Engineer: How does an antibody grip a surface where acidic and basic side chains lie among hydrophobic ones? The target is the single-stranded DNA-binding protein from Ktedonobacterales: MAFELTGTVKYARRMKGEAKGSGKPYDFFSLIVLDPDEGERIPLQMSSDSPQFKELCDRDQTLIDQPIKVIIRRCLPGTKKDKNTGQETPTVRFFIKKVLFSTAAQPASR

The starting Fv is: VH: QVQLQQSGAELVKPGASVKLSCTPSGFDTDYPGVQWVKQRPEQGLEWIGRINLRNGETKYDPKFQGKATITADTSSNTAYLQLSSLTSEDTAVYYCASIEISIYTDERNTYWGQGTTVTVSS VL: DIEMTQSPSSLGVSVGEKVTMSCKSSQNLLSFITLRNKLAWYQQKPGQSPKLLIYWASNRASGVPDRFTGTGSGTDFTLTISSVKAEDLAVYYCQQFLQLPKTFGAGTKLELK

Predicted complex (target, then binder):
């Protein structure tokens, strides 16, 4: 299920390396967006095989503190317990499907 | 450190208008959103609306459209609440509030201004 | 609009007692996107601005003592003070922030017996 999210970018960086413990390689783009109305911190990831991955990596520092609009997918990999109440709640992960760069002027068609 | 500074108390006549100000400071966010809340004497809290200080976008409770106008001056990071056609029903304390969020954790807080008392008296 | 109903309207307590107060919403407050309950608890002492105690139904804001516990989900929420101190005498408001307009309950006033 895909969702539109608008907010302000507070973190944007390519994350590449090997996981400690397992040694498994990883390569993804990490983005943290603050939702202006609800004040939620929403961590997002884009897979290195995504069409916009290179574009995000090239832009990374220019994204910080700028508004952004994205289409995201939610994933529920498991649960966690609330340390205060003992209630189990879903662990939520968000993945970037598409970044919408709607404010830029369109280049002329050829 | 984080604070919202509001303008001083207002004593006004019925039918007049008043403009209240709120200036956030010390927030990690460059353009914290500002919300306005009304509290009548010995009564609860009513959310009026909010403004996004980055782009000036506003949202209102429909009950306050026509009564309240929220504006901002982005150069001074100041939000304003204008109340028009004042009646005794508008006598209240008006608070502004903004949300602070950690960019590294799920921690958040809501900070409130000190409140501005508006008294509508004939 | 989402209506917020708090009970009781007032509550007389002695220092050291456990107190519980209720907040019910007219709609489920679970965010479809984030799966967070968009419910907050505020404390307002006489002559002061409100202060955030609890967000997302159960998360304590920074600096809030652990005697304050929020529980519940969906439409039914509870604030518990495990051992009341004199400084806890205030009005407590719940607020939904799932959708606009944000709405508050009418409050529960905590008083000394």
């Amino acid at each position: 299920m895909a969702f539109e999210l608008t907010g302000t970018v507070k973190y944007a960086r390519r994350m590449k390396g090997e996981a400690k413990g397992s040694g498994k390689p990883y390569d993804f783009f990490s983005l943290i967006v603050l939702d202006p109305d609800e004040g939620e911190r929403i961590p997002l990831q884009m897979s290195s095989d995504s069409p916009q991955f290179k574009e995000l990596c090239d832009r990374d520092q220019t994204l910080i503190d700028q508004p952004i609009k994205v289409i995201i997918r939610r994933c529920l990999p498991g649960t966690k317990k609330d340390k205060n109440t003992g209630q189990e709640t879903p662990t939520v992960r968000f993945f970037i499907k598409k970044v919408l760069f709607s404010t830029a002027a369109q280049p002329a068609s050829r | 450190q984080v604070q919202l500074q509001q303008s001083g108390a207002e004593l006004v006549k019925p039918g007049a208008s008043v403009k209240l100000s709120c200036t956030p400071s010390g927030f990690d966010t460059d353009y914290p959103g500002v919300q306005w809340v009304k509290q009548r004497p010995e009564q609860g809290l009513e959310w009026i609306g909010r403004i996004n200080l980055r782009n000036g976008e506003t949202k209102y409770d429909p009950k306050f459209q026509g009564k309240a106008t929220i504006t901002a001056d982005t150069s001074s990071n100041t939000a304003y609440l204008q109340l028009s056609s004042l009646t005794s029903e508008d006598t209240a304390v008006y608070y502004c509030a903004s949300i602070e969020i950690s960019i590294y954790t799920d921690e958040r807080n809501t900070y409130w201004g000190q409140g501005t008392t508006v008294t509508v008296s004939s | 609009d989402i209506e917020m109903t708090q009970s009781p309207s007032s509550l007389g307590v002695s220092v050291g007692e456990k107190v519980t107060m209720s907040c019910k919403s007219s709609q489920n407050l679970l965010s479809f996107i984030t799966l967070r309950n968009k419910l907050a608890w505020y404390q307002q002492k006489p002559g002061q601005s409100p202060k955030l105690l609890i967000y997302w139904a159960s998360n304590r804001a920074s600096g809030v003592p652990d005697r304050f516990t929020g529980t519940g989900s969906g439409t039914d929420f509870t604030l518990t003070i495990s051992s009341v101190k004199a400084e806890d005498l205030a009005v407590y408001y719940c607020q939904q922030f799932l959708q606009l307009p944000k709405t508050f309950g009418a409050g529960t006033k905590l008083e000394l017996k």

Analyst: Every structure and binding outcome here is computed, not measured. Numbering runs sequentially along each chain. Antibody residues carry HC or LC, for heavy or light chain; unprefixed residues are the target's. Each mutant is built on the template, the best design so far.

Engineer: Describe the change in predicted affinity from HC I101N + LC F97L.

Analyst: Predicted affinity falls sharply. HC I101 rests against L34, G39 and E40, while LC F97 only grazes E38. The mutant cannot be placed reliably, so a poor fit for polar asparagine beside L34 is only an inference.

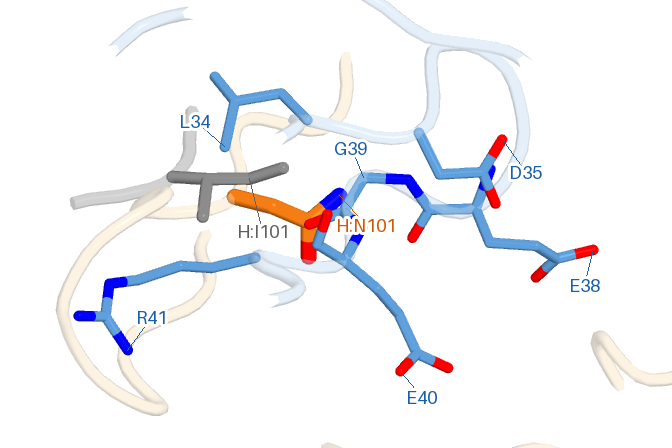
HC I101N overlaid on the template's pose near L34, G39 and E40, with the old side chain gray, the new orange and target residues blue. Only one of the repeated predictions is pictured each time, with dashes for its possible hydrogen bonds; only those that persist from model to model count as bonds in the text.

Engineer: Claim: HC S102D + LC F97Y beats the template in predicted binding. Agree or disagree?

Analyst: Disagree; it's predicted to be about equal, so the template stays. Both positions remain peripheral, brushing R41 and E38 respectively. HC D106 gains packing against R41, while HC R108 loses its hydrogen bond to the E38 backbone.

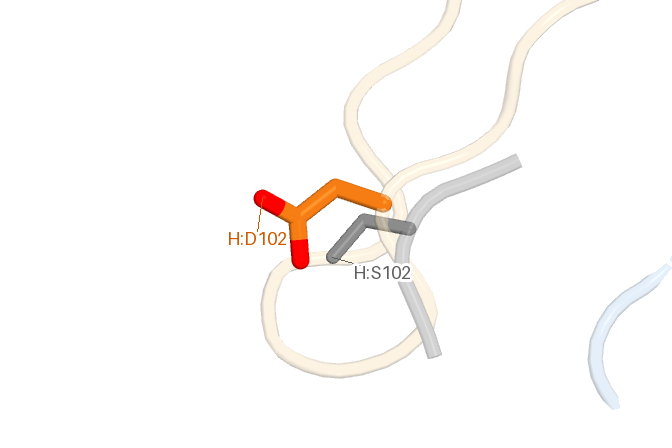
HC S102D, with no target residue close enough to draw.

Engineer: Does LC K38G + LC R60G weaken or strengthen modelled binding?

Analyst: It weakens modelled binding. The glycines give up LC K38's salt bridge with E40 and LC R60's faint contact with N84, and LC L35 leaves P90. These losses probably outweigh a new bridge between HC R54 and D65.

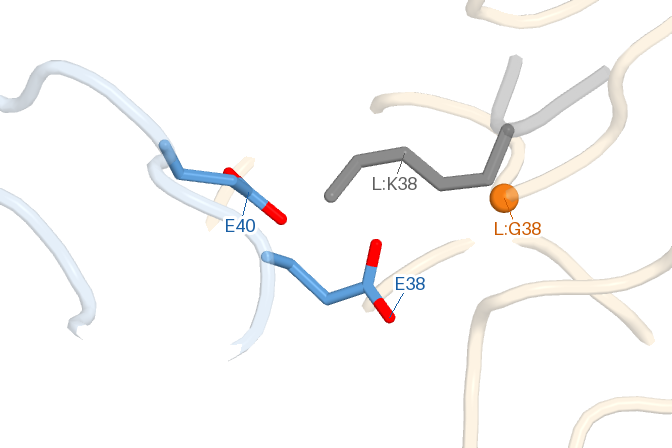
LC K38G beside E38 and E40.

Engineer: Explain briefly how HC T105S + LC L35A changes binding.

Analyst: It erodes predicted binding. LC L35 nestles among R74, L76, P90 and V92, whereas alanine scarcely reaches V92. HC 105 skims R41 either way, so lost hydrophobic packing is the likelier cause.

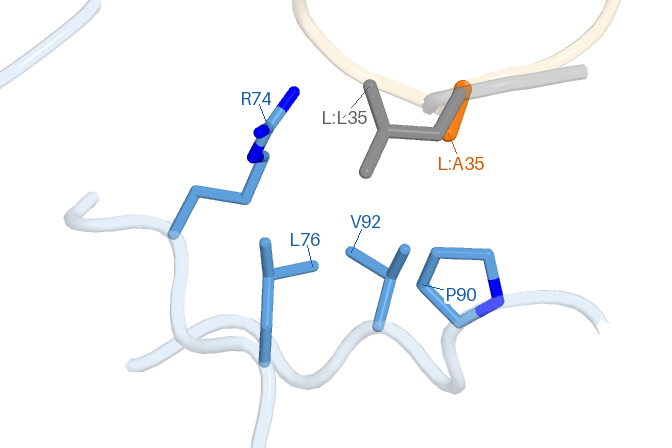
LC L35A with R74, L76, P90 and V92.

Engineer: How does HC D30N + HC I103Q compare with the template?

Analyst: Its predicted affinity falls short. Asparagine removes a negative charge near D65, but glutamine loses HC I103's packing against K10 and its backbone hydrogen bond to R41. That plausibly costs more than the charge relief returns.

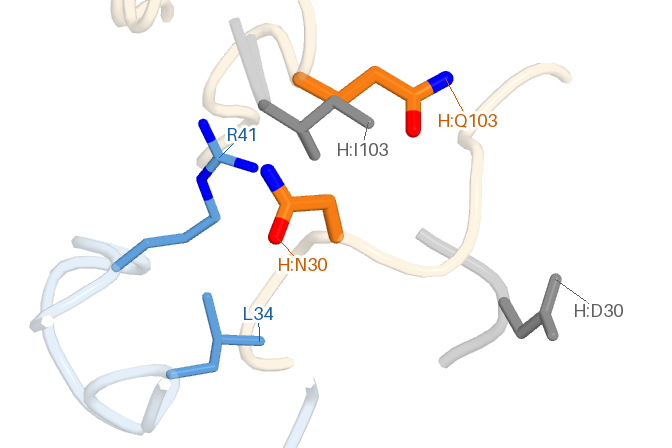
HC D30N + HC I103Q near L34 and R41, with the template overlaid on the new pose.

Engineer: What happens to predicted affinity with HC Y104H + LC L98H?

Analyst: It holds steady, and neither substitution is kept. HC H104 meets Y11 and makes a backbone hydrogen bond to R41, which tyrosine only grazes. LC H98 loses a marginal contact with E38. The added contacts bring no evident net benefit.

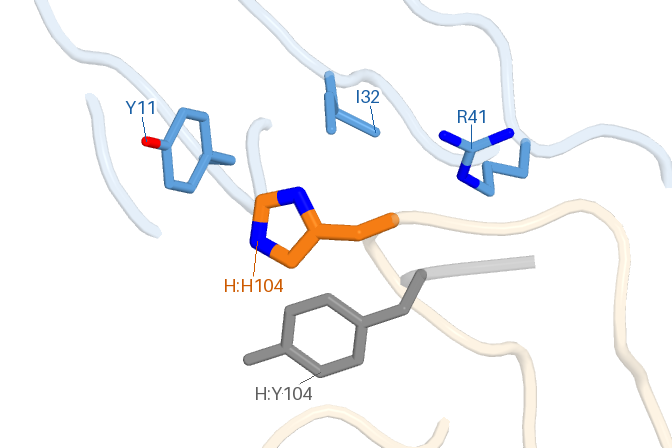
HC Y104H with Y11, I32 and R41.

Engineer: Claim: LC T34G + LC R60K improves predicted binding. Agree or disagree?

Analyst: Disagree; it's predicted to bind worse. LC T34 sits against E40, while glycine merely skims E40, V92 and F94. Lysine drops LC R60's slight contact with N84. Lost packing or a looser loop could be responsible.

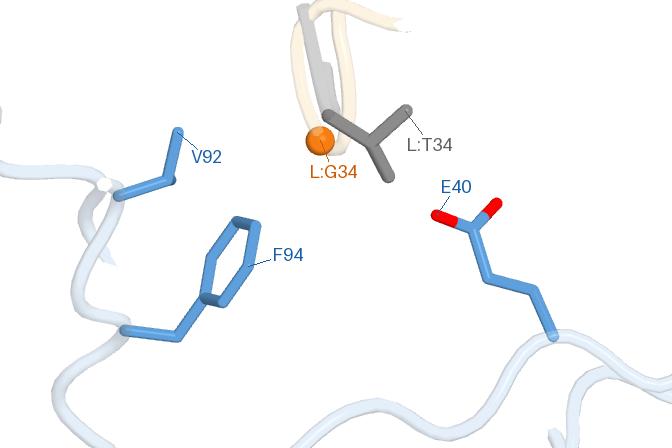
LC T34G near E40, V92 and F94.

Engineer: Does HC I99L + HC I101V weaken or strengthen modelled binding?

Analyst: Neither; the prediction is steady and the template stands. HC L99 presses against E38 and G39, where isoleucine makes little contact. HC V101 keeps L34 and G39 but loses E40, so the changes may offset each other.

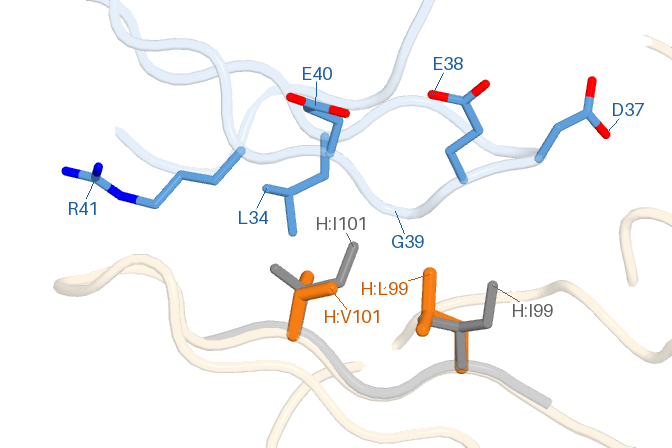
HC I99L + HC I101V with L34, E38, G39 and E40.

Engineer: How does LC I33L + LC F97T change binding?

Analyst: It boosts predicted binding, and this mutant becomes the template. LC L33 retains the packing against F3 and F94 and the backbone hydrogen bond to R74, while LC 97 still grazes E38. These contacts don't explain the gain.

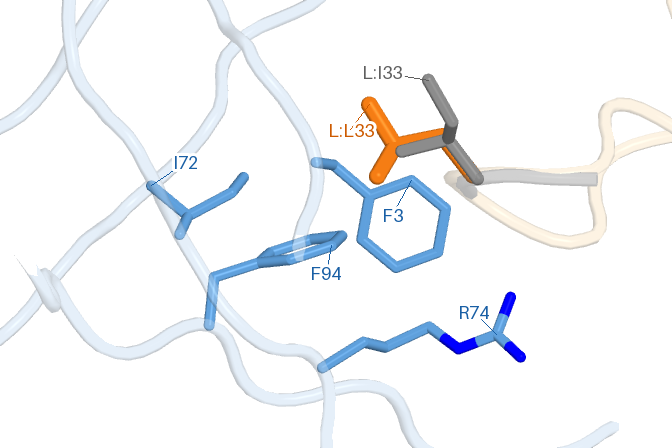
LC I33L among F3, I72, R74 and F94.

Engineer: How does HC R50Q + LC F32S compare with that template?

Analyst: It outperforms it in predicted affinity, and both substitutions carry forward. Glutamine surrenders HC R50's salt bridge with D37, while serine keeps the backbone hydrogen bond to R74. Gains elsewhere may compensate: HC R108 forms a salt bridge with E38, and LC T97 and LC R60 hydrogen-bond to E38 and N84 respectively.

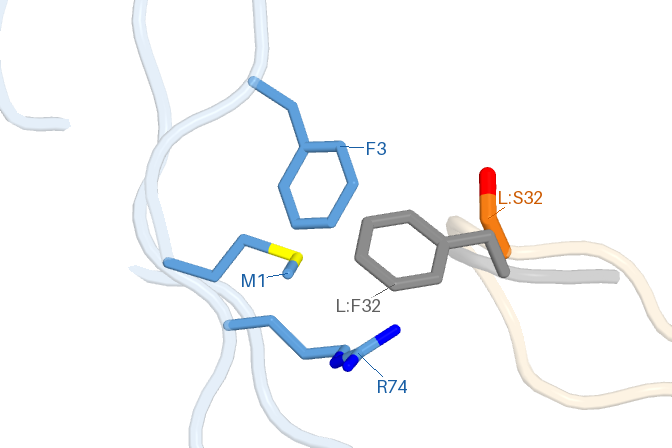
LC F32S near M1, F3 and R74.

Engineer: Describe the effect of HC I101Y + HC R108K.

Analyst: Predicted affinity falls steeply. Tyrosine lies against E40 and R41 instead of L34 and G39, perhaps because it is too bulky. Lysine keeps the charge but loses arginine's salt bridge with E38 and hydrogen bond to its backbone. Either substitution could dominate.

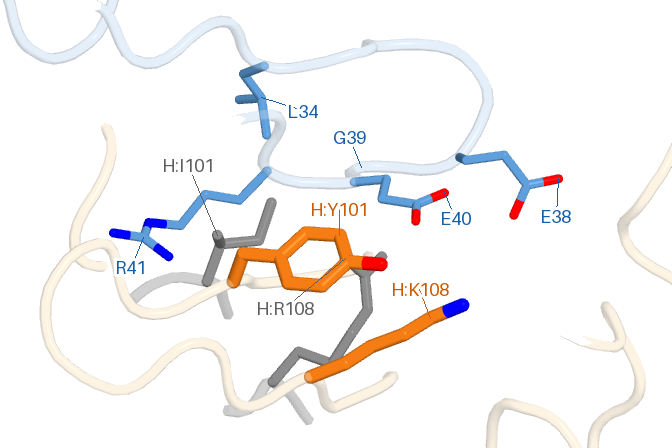
HC I101Y + HC R108K with L34, E38, G39, E40 and R41.

Engineer: Claim: HC I99L + HC D106Y raises predicted affinity. Agree or disagree?

Analyst: Disagree; it's predicted to bind far worse. HC 99 loses its packing against E38, and neutral tyrosine cannot replace HC D106's salt bridge with R41. Neighbouring loop contacts go too. Since HC I99L appears earlier in a neutral mutant, suspicion falls mainly on the lost aspartate.

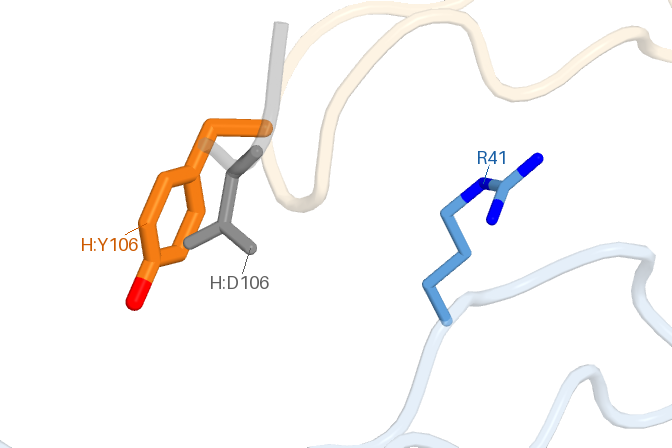
HC D106Y beside R41.

Engineer: Does HC Y104M + HC R108A weaken or strengthen modelled binding?

Analyst: It greatly weakens modelled binding. Methionine finds I32 and P43, where tyrosine only brushes Y11 and R41, but alanine abandons both bonds to E38. The loop also seems to rearrange, with HC E100 replacing HC D106 as R41's partner. The new contacts apparently cannot cover the losses.

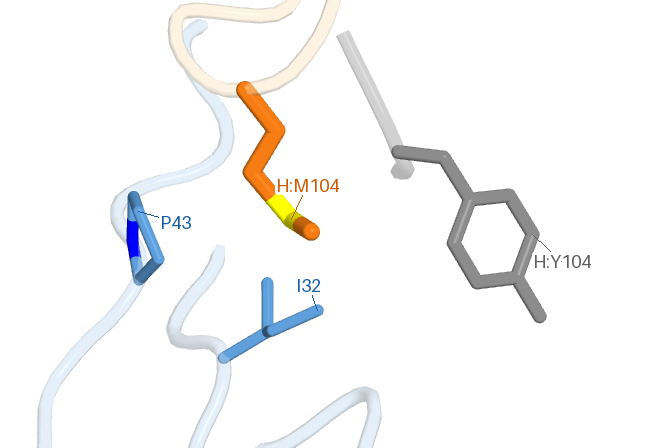
HC Y104M near I32 and P43, with the template overlaid on the new pose.

Engineer: Explain briefly what LC S32W + LC R36K does.

Analyst: It erodes predicted binding. Tryptophan adds packing against F3 and keeps the backbone bond to R74, while lysine preserves the salt bridge with E40. Nothing local explains the decline, though HC R108 loses its bridge with E38, which may contribute.

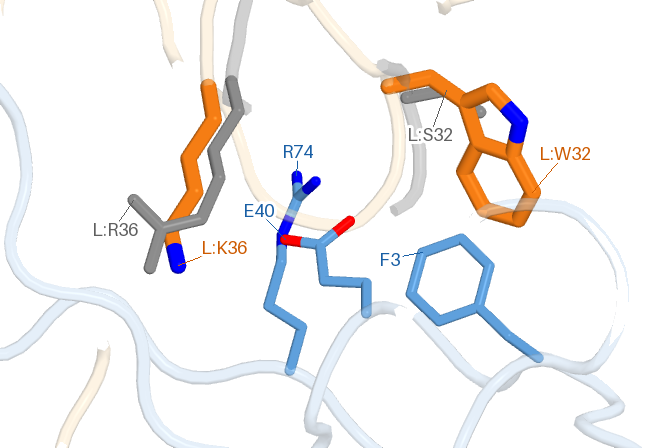
LC S32W + LC R36K with F3, E40 and R74.

Engineer: How does HC D30S + HC I101V compare with the template?

Analyst: It comes out ahead in predicted affinity and is kept. Serine gives up HC D30's backbone hydrogen bond to K10, and valine still fits against L34 and G39. HC Y31 gains packing against P36, and HC R108 against E38. That suggests closer seating, though neither substitution can be credited alone.

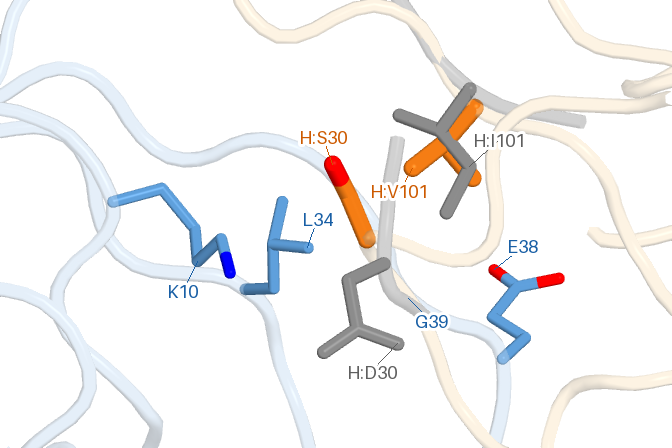
HC D30S + HC I101V with K10, L34, E38 and G39.

Engineer: Which design is best overall?

Analyst: That mutant, which is predicted to bind far better than the start, with a confidently modelled interface. It carries HC D30S + HC R50Q + HC I101V + LC F32S + LC I33L + LC F97T: VH: QVQLQQSGAELVKPGASVKLSCTPSGFDTSYPGVQWVKQRPEQGLEWIGQINLRNGETKYDPKFQGKATITADTSSNTAYLQLSSLTSEDTAVYYCASIEVSIYTDERNTYWGQGTTVTVSS VL: DIEMTQSPSSLGVSVGEKVTMSCKSSQNLLSSLTLRNKLAWYQQKPGQSPKLLIYWASNRASGVPDRFTGTGSGTDFTLTISSVKAEDLAVYYCQQTLQLPKTFGAGTKLELK

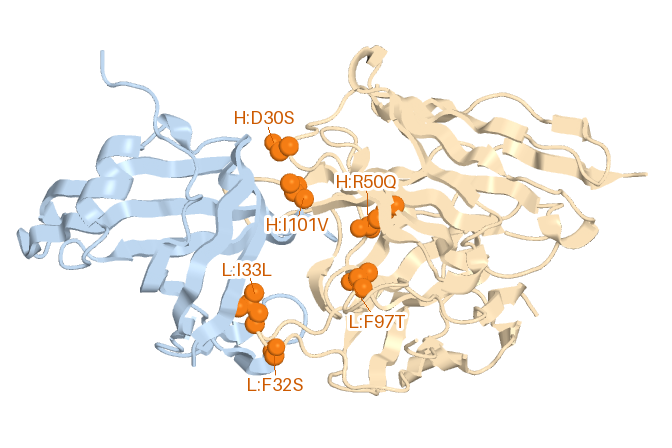
The final complex, with the target pale blue, the antibody pale orange and side chains that differ from the start as orange spheres.

Engineer: What does this target want from a binder?

Analyst: The predictions favor complementary charges: HC R108 facing E38, LC R36 and LC K38 facing E40, HC K59 facing D37, and HC D106 facing R41. They also favor aliphatic packing, with LC L33 against F3 and F94, LC L35 among L76, P90 and V92, HC I103 along K10, and valine or isoleucine at HC 101 beside L34.

With substitutions paired, individual blame remains an inference. Still, the predictions argue against asparagine or tyrosine at HC 101, glutamine at HC 103, trimming LC T34, LC L35 or LC K38, and replacing HC D106 or HC R108, even when lysine preserves the arginine's charge.